# Fitting a nanobody to a helix and strand of DsrE

How do you bury nonpolar side chains without stranding the backbone groups and charges beside them? That is the problem at this site on the bacterial sulfur reduction protein DsrE, where a helix runs through a short loop into a strand. Any polar group that loses its water needs a new partner.

Target sequence: MGKITIGAFPGLVGSLSLDFAVKLSEAAVKKGHSVDFWVSSNGTMLSKKGQRAFKDYSVLYKTLEELFKTGRFQACACEACAEARGYHKEDTMDGWIRKSMDWYLASCYNADRVLLIGGE

Starting nanobody: QLQLVESGGGLVQPGGSLRLSCEASGFTLSDYMMGWYRQAPGKQRELVAFIDSDGRPYYADSVKGRFTISRDNAKNTVYLQMNSLRPEDTAIYYCAKIEEDRYFNFGEIRKYWGKGTPVTVSS

In silico complex, binder last:
Amino acid sequence: MGKITIGAFPGLVGSLSLDFAVKLSEAAVKKGHSVDFWVSSNGTMLSKKGQRAFKDYSVLYKTLEELFKTGRFQACACEACAEARGYHKEDTMDGWIRKSMDWYLASCYNADRVLLIGGE
Amino acid sequence: QLQLVESGGGLVQPGGSLRLSCEASGFTLSDYMMGWYRQAPGKQRELVAFIDSDGRPYYADSVKGRFTISRDNAKNTVYLQMNSLRPEDTAIYYCAKIEEDRYFNFGEIRKYWGKGTPVTVSS
Repeated sequence: MGKITIGAFPGLVGSLSLDFAVKLSEAAVKKGHSVDFWVSSNGTMLSKKGQRAFKDYSVLYKTLEELFKTGRFQACACEACAEARGYHKEDTMDGWIRKSMDWYLASCYNADRVLLIGGE
Repeated sequence: QLQLVESGGGLVQPGGSLRLSCEASGFTLSDYMMGWYRQAPGKQRELVAFIDSDGRPYYADSVKGRFTISRDNAKNTVYLQMNSLRPEDTAIYYCAKIEEDRYFNFGEIRKYWGKGTPVTVSS
């Protein structure tokens, strides 16, 4: 059992990297780890409320809702990145934290392991 | 042998100030990232501030604007000046040498700890 920080930058469309990051978080929590989850850049899209499952689209928001209930998962979206994309605080899914990169840095140096998921 | 010795903790009233010191031996402190962490009863140890080898400071949001990390290379010592103290700052404060090993996109973060110095903020 340990603390893991996962940072992800890719958006919901055009890549499965966010799917991997969320599913890895789910697996880690099920194994008894605590997870801090950071999204920046296009990844801030994951924090928007109002997402819906469609035939060819991910249902990651449902997984996140369950993860928030565990008490072993925290998620933070970069405030500046989200605002620059028009994702205001009132557009944010319940459970998400909105903070600067300082939150991510603190999370990394509180963790035992850090994984950074990049790409588009 | 690597040693980190914290001092300067104590009992202080809300709004007060304390200056913590961490004297390093067995290594040159300015070559490494150094941090202050704290652990309140029943909580996980958490980062408060760190200073990198270039001397650039970082602060957790909860202490930004109230705490200042600094170092004195001649004394091989890192400091934490704590101002405007609040009851929620009550904890054992630990100095740490921070090492990060990276393999591709994965990293391991290792901390080498001092014994800690207690800080109590209460009226």

All structures and binding effects here come from computation, and none is measured. Numbering is sequential along each chain, not by an antibody scheme. Each variant is made from the best design so far and compared with it.

## 1. Glu100Ile

This substitution in the binder's CDR3 loop is predicted to be harmless but no help, so it is not kept. It trades a carboxylate for a hydrocarbon, but neither design docks reliably enough to compare contacts.

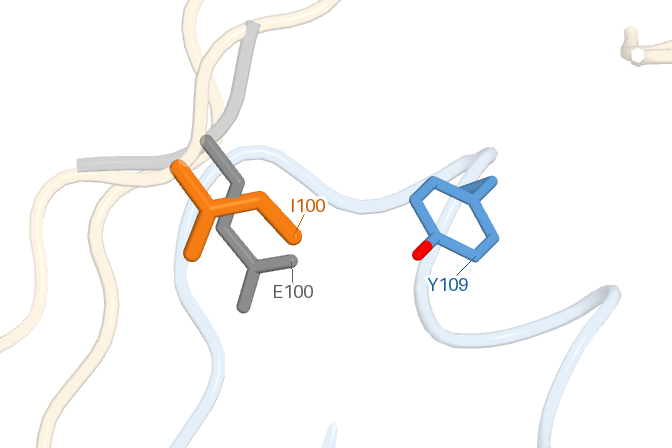
Glu100Ile, with the old side chain in gray, the new one in orange and target Tyr109 in blue. The close-ups each come from a single predicted structure, whose polar contacts are dashed; some don't hold up in repeat predictions, and the text doesn't count them.

## 2. Ile98Met

Predicted binding is weaker with Ile98Met in CDR3, so isoleucine stays. A flexible chain may support the loop less well than a branched one, though neither model is certain enough to show this.

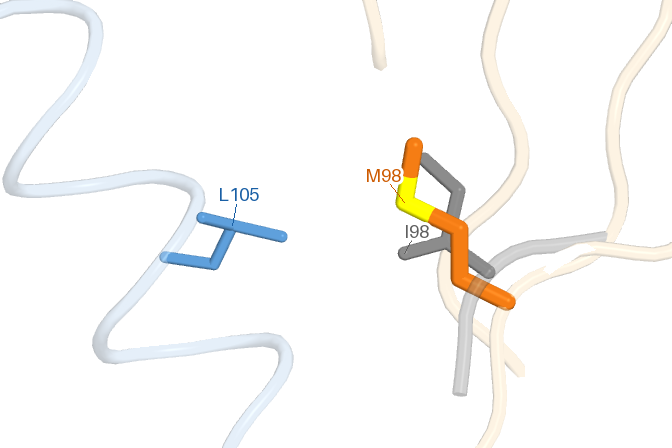
Ile98Met near target Leu105, with the old binder laid onto the new pose.

## 3. Gly107Asn

Gly107Asn, also in CDR3, is a predicted loss and is dropped. It adds an amide and restricts the backbone, but without a dependable binding geometry the cause remains open.

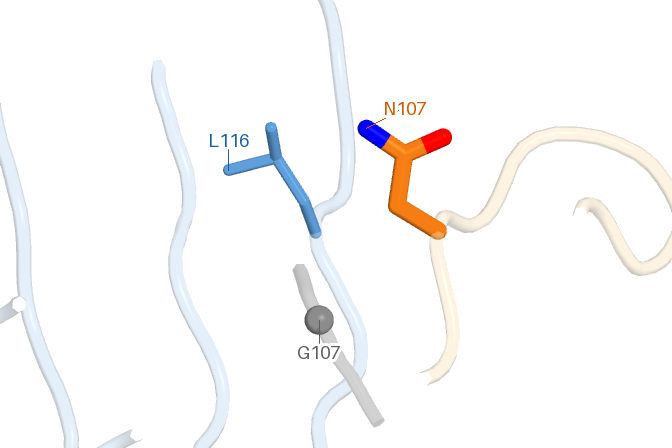
Gly107Asn near target Leu116, with the old binder superposed on the new pose.

## 4. Phe106Leu

Phe106Leu in CDR3 is predicted to be helpful and is carried forward. The complex now has a well-defined arrangement, with binder Leu106 against Leu115 of the target strand. The smaller side chain probably fits where the rigid ring is awkward, while still covering nonpolar surface.

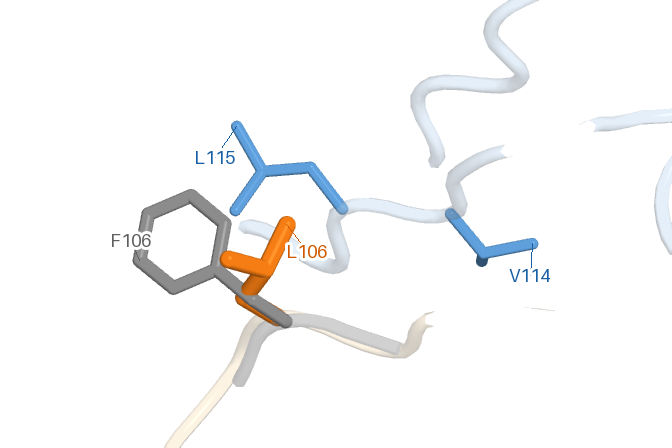
Phe106Leu with target Val114 and Leu115.

## 5. Leu29Phe

Predicted affinity is about the same with Leu29Phe in CDR1, and leucine stays. Neither side chain consistently reaches the target. Elsewhere, binder Tyr58 loses its hydrogen bond to target Asp102 and its contact with Ala106, at no evident net cost.

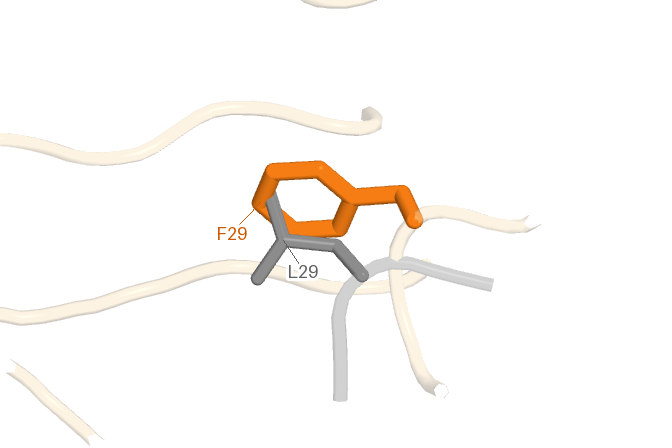
Leu29Phe, with no target residue close enough to draw.

## 6. Asn105Gly

This CDR3 substitution is predicted to be harmful and is not kept. Binder Asn105 hydrogen-bonds to the backbone of target Leu116 through both its main chain and its side chain. Glycine keeps only the main-chain bond. The missing amide and a looser loop plausibly outweigh a new salt bridge between binder Asp61 and target Lys99.

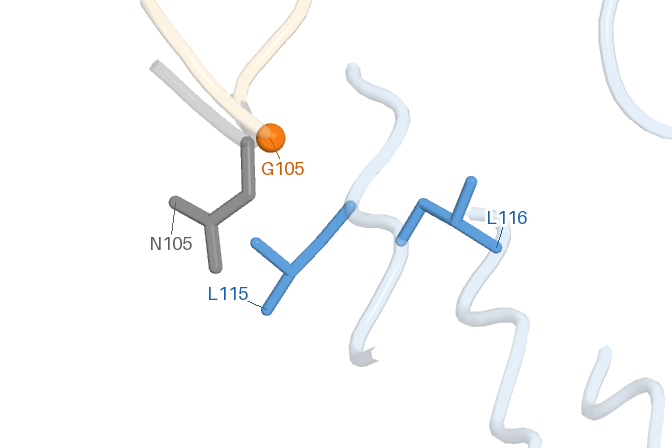
Asn105Gly with target Leu115 and Leu116.

## 7. Asn105Trp

Asn105Trp brings a large predicted loss, so asparagine remains. Where it bonded to target Leu116, there is now no trustworthy placement of the binder. The indole is probably too bulky this close to the strand, and it cannot reproduce the amide's hydrogen bonding.

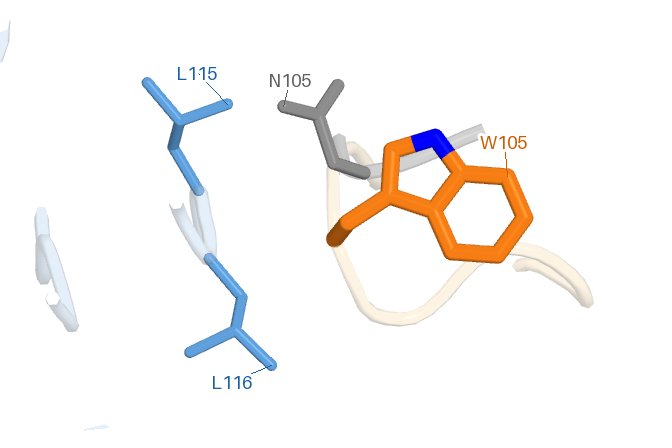
Asn105Trp beside target Leu115 and Leu116.

## 8. Phe50Leu

Phe50Leu in CDR2 is predicted to be harmless, without displacing the best design so far. Both side chains rest against target Tyr109, so a ring seems optional. Binder Glu100 also gains contact with that tyrosine and binder Lys111 bonds to its backbone, which could mask a small cost.

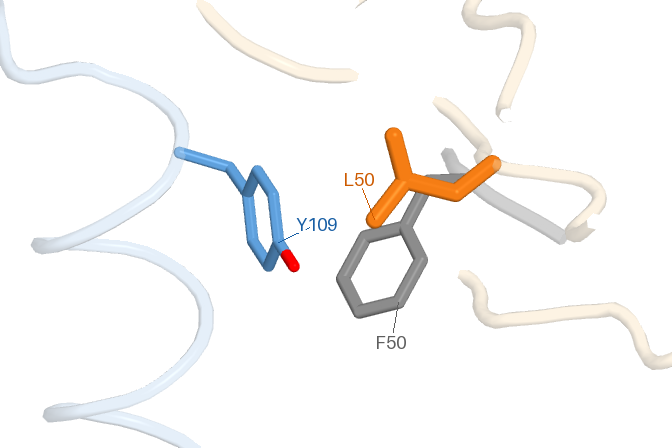
Phe50Leu with target Tyr109.

## 9. Leu106Lys

The Leu106Lys variant is expected to be a far weaker binder and is discarded. Leucine covers target Leu115, whereas the lysine version finds no convincing fit. A likely reason is that it puts a positive charge on a nonpolar patch near target Arg113.

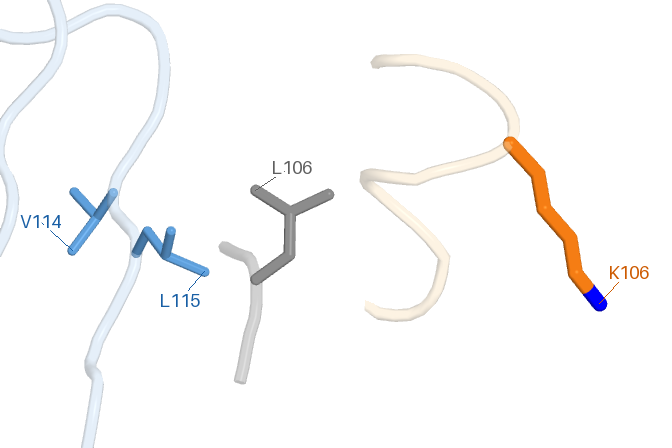
Leu106Lys near target Val114 and Leu115, with the variant laid onto the earlier design's pose.

## 10. Met33Ser

Predicted affinity is lower with Met33Ser in CDR1, so methionine stays. Serine still touches target Tyr109 and even adds a hydrogen bond to it. Binder Phe50 gains contact with target Leu105, and binder Asp61 pairs with target Lys99. However, binder Tyr58 loses its hold on target Asp102 and Ala106. The short side chain may shift how the binder sits on the helix, costing more than the new contacts repay.

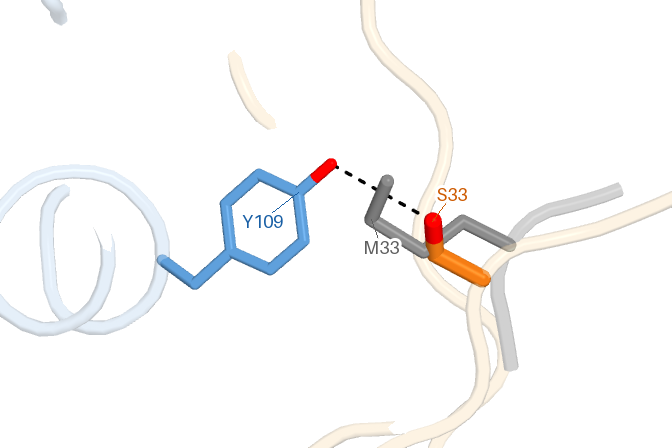
Met33Ser beside target Tyr109.

## 11. Phe50Val

Phe50Val is predicted to be very harmful and is dropped. Phenylalanine lies against target Tyr109, but with valine the docking becomes uncertain. Since leucine is tolerated, reach is the likely issue: valine is also hydrophobic, but shorter and branched right next to the backbone.

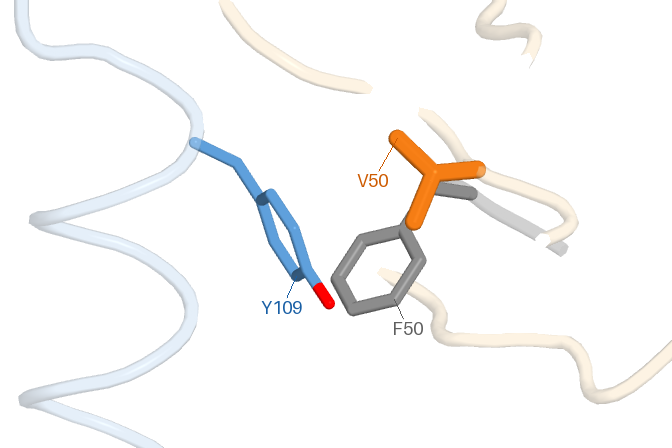
Phe50Val with target Tyr109.

## 12. Gly107Glu

Predicted binding is much weaker with Gly107Glu, which is not kept. Binder Gly107 makes a main-chain hydrogen bond with target Val114, while the variant cannot be placed reliably. A carboxylate may be too costly to strip of water beside this nonpolar stretch of strand.

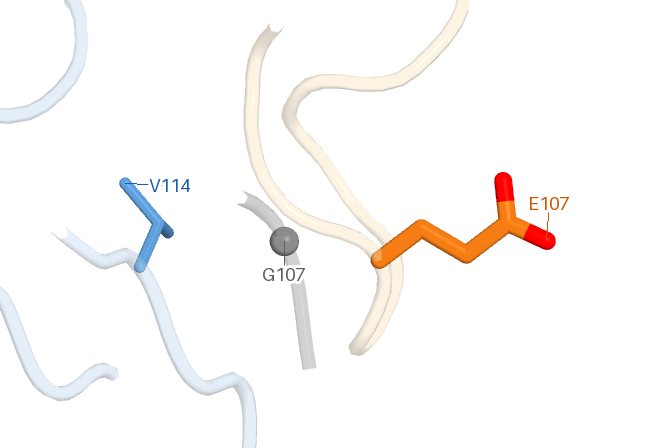
Gly107Glu with target Val114.

## 13. Tyr58Phe

Tyr58Phe in CDR2 gives a predicted gain and joins Leu106 in the best design so far. Removing the hydroxyl sacrifices a hydrogen bond to the backbone of target Asp102. The ring still meets Asp102 and Ala106, however, and now reaches target Leu105. It presumably settles against the helix better without a polar tip to satisfy.

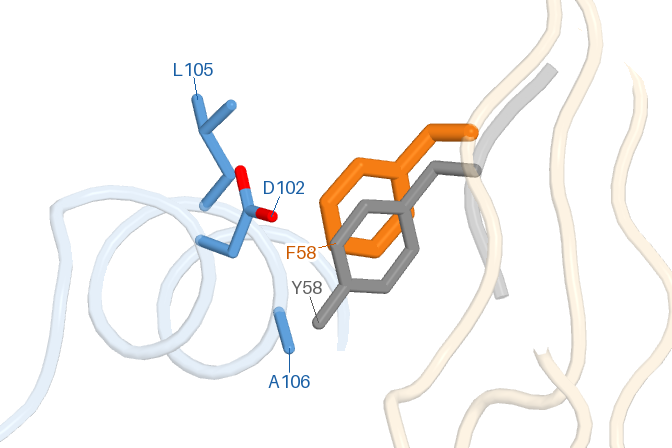
Tyr58Phe with target Asp102, Leu105 and Ala106.

## 14. Gly107Thr

Predicted binding is stronger with Gly107Thr, and it is carried forward. The backbone bond to target Val114 persists, while binder Glu100 gains contact with target Tyr109 and binder Leu106 with target Arg113. Threonine is beta-branched and favors an extended backbone, so it may hold CDR3 in a shape suited to strand pairing. Asparagine and glutamate lack that branching, which would fit their predicted losses here.

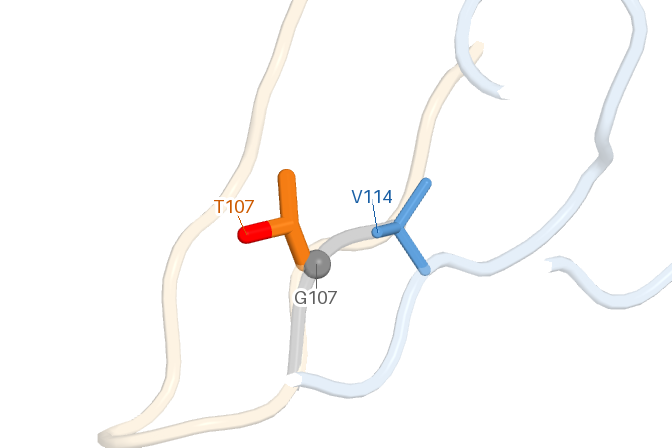
Gly107Thr with target Val114.

## 15. Arg102Lys

Arg102Lys in the binder's CDR3 leaves predicted binding essentially unchanged, and arginine stays. The charge is conserved and neither side chain has a lasting contact with the target, so the interface probably registers little difference.

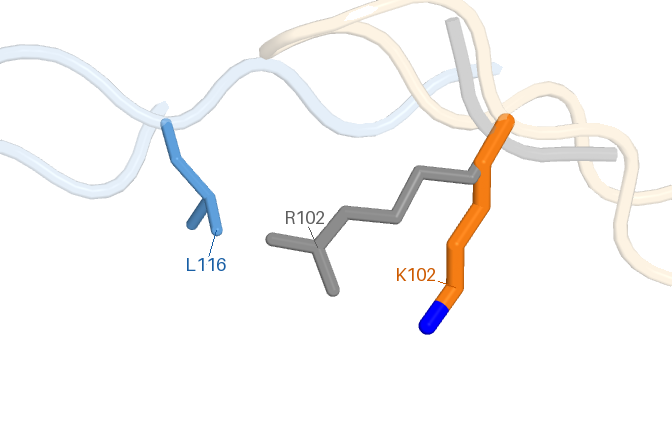
Arg102Lys with target Leu116.

## 16. Lys111Arg

Lys111Arg in CDR3 yields neither a predicted gain nor a loss, so lysine is retained. Both residues hydrogen-bond to the backbone of target Tyr109 and Ala111. Arginine adds a salt bridge to target Asp112, but binder Ile109 loses contact with target Val114, and the effects may cancel.

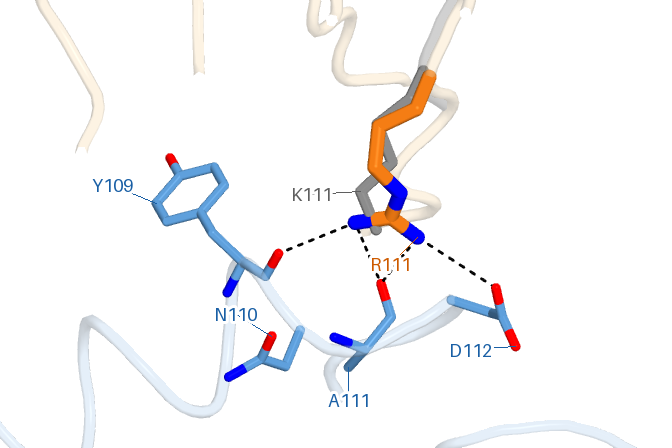
Lys111Arg with target Tyr109, Asn110, Ala111 and Asp112.

## 17. Leu106Arg

The Leu106Arg variant is expected to be a weaker binder and is set aside. Leucine's packing against target Arg113 and Leu115 gives way to a positive charge close to Arg113. Neighboring binder Asn105 also loses its contact with target Leu115 and its hydrogen bonds to Leu116. This suggests that repulsion and lost packing peel part of the loop off the strand.

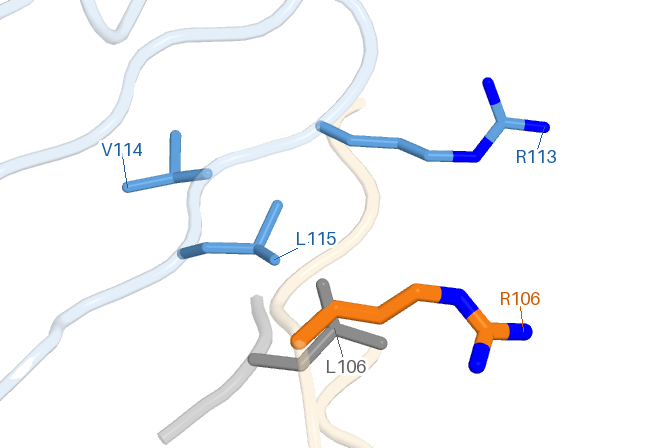
Leu106Arg with target Arg113, Val114 and Leu115.

## What this target wants

The best design overall combines Phe106Leu, Tyr58Phe and Gly107Thr. Its predicted binding is far stronger than that of the start, and its interface is modelled with confidence.

Final sequence: QLQLVESGGGLVQPGGSLRLSCEASGFTLSDYMMGWYRQAPGKQRELVAFIDSDGRPFYADSVKGRFTISRDNAKNTVYLQMNSLRPEDTAIYYCAKIEEDRYFNLTEIRKYWGKGTPVTVSS

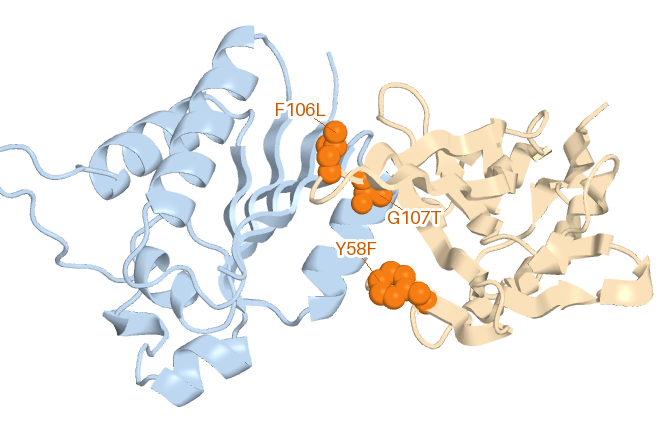
The final complex, with the target in pale blue, the binder in pale orange and side chains that differ from the start as orange spheres.

Along the target's loop and strand, the predictions favor backbone pairing: binder Asn105, Thr107 and Ile109 bond to target Leu116, Val114 and Asp112, respectively. The preferred side chains are a small amide at binder position 105, a medium aliphatic group at 106 and a compact, beta-branched one at 107. Binder Glu108 complements target Arg113, though no variant tests it, and either lysine or arginine serves at binder position 111.

On the helix, the predictions favor nonpolar side chains with enough reach. Binder Met33, Phe50 and Ile98 surround target Tyr109, with leucine acceptable at 50, while a plain phenyl ring at binder position 58 covers target Leu105 and Ala106.

In the binder, the models argue against short side chains at 33 and 50, methionine at 98, glycine or great bulk at 105, phenylalanine or positive charge at 106, and asparagine or glutamate at 107. An extra hydrogen bond or salt bridge does not ensure a predicted gain, so check what happens to the packing around it.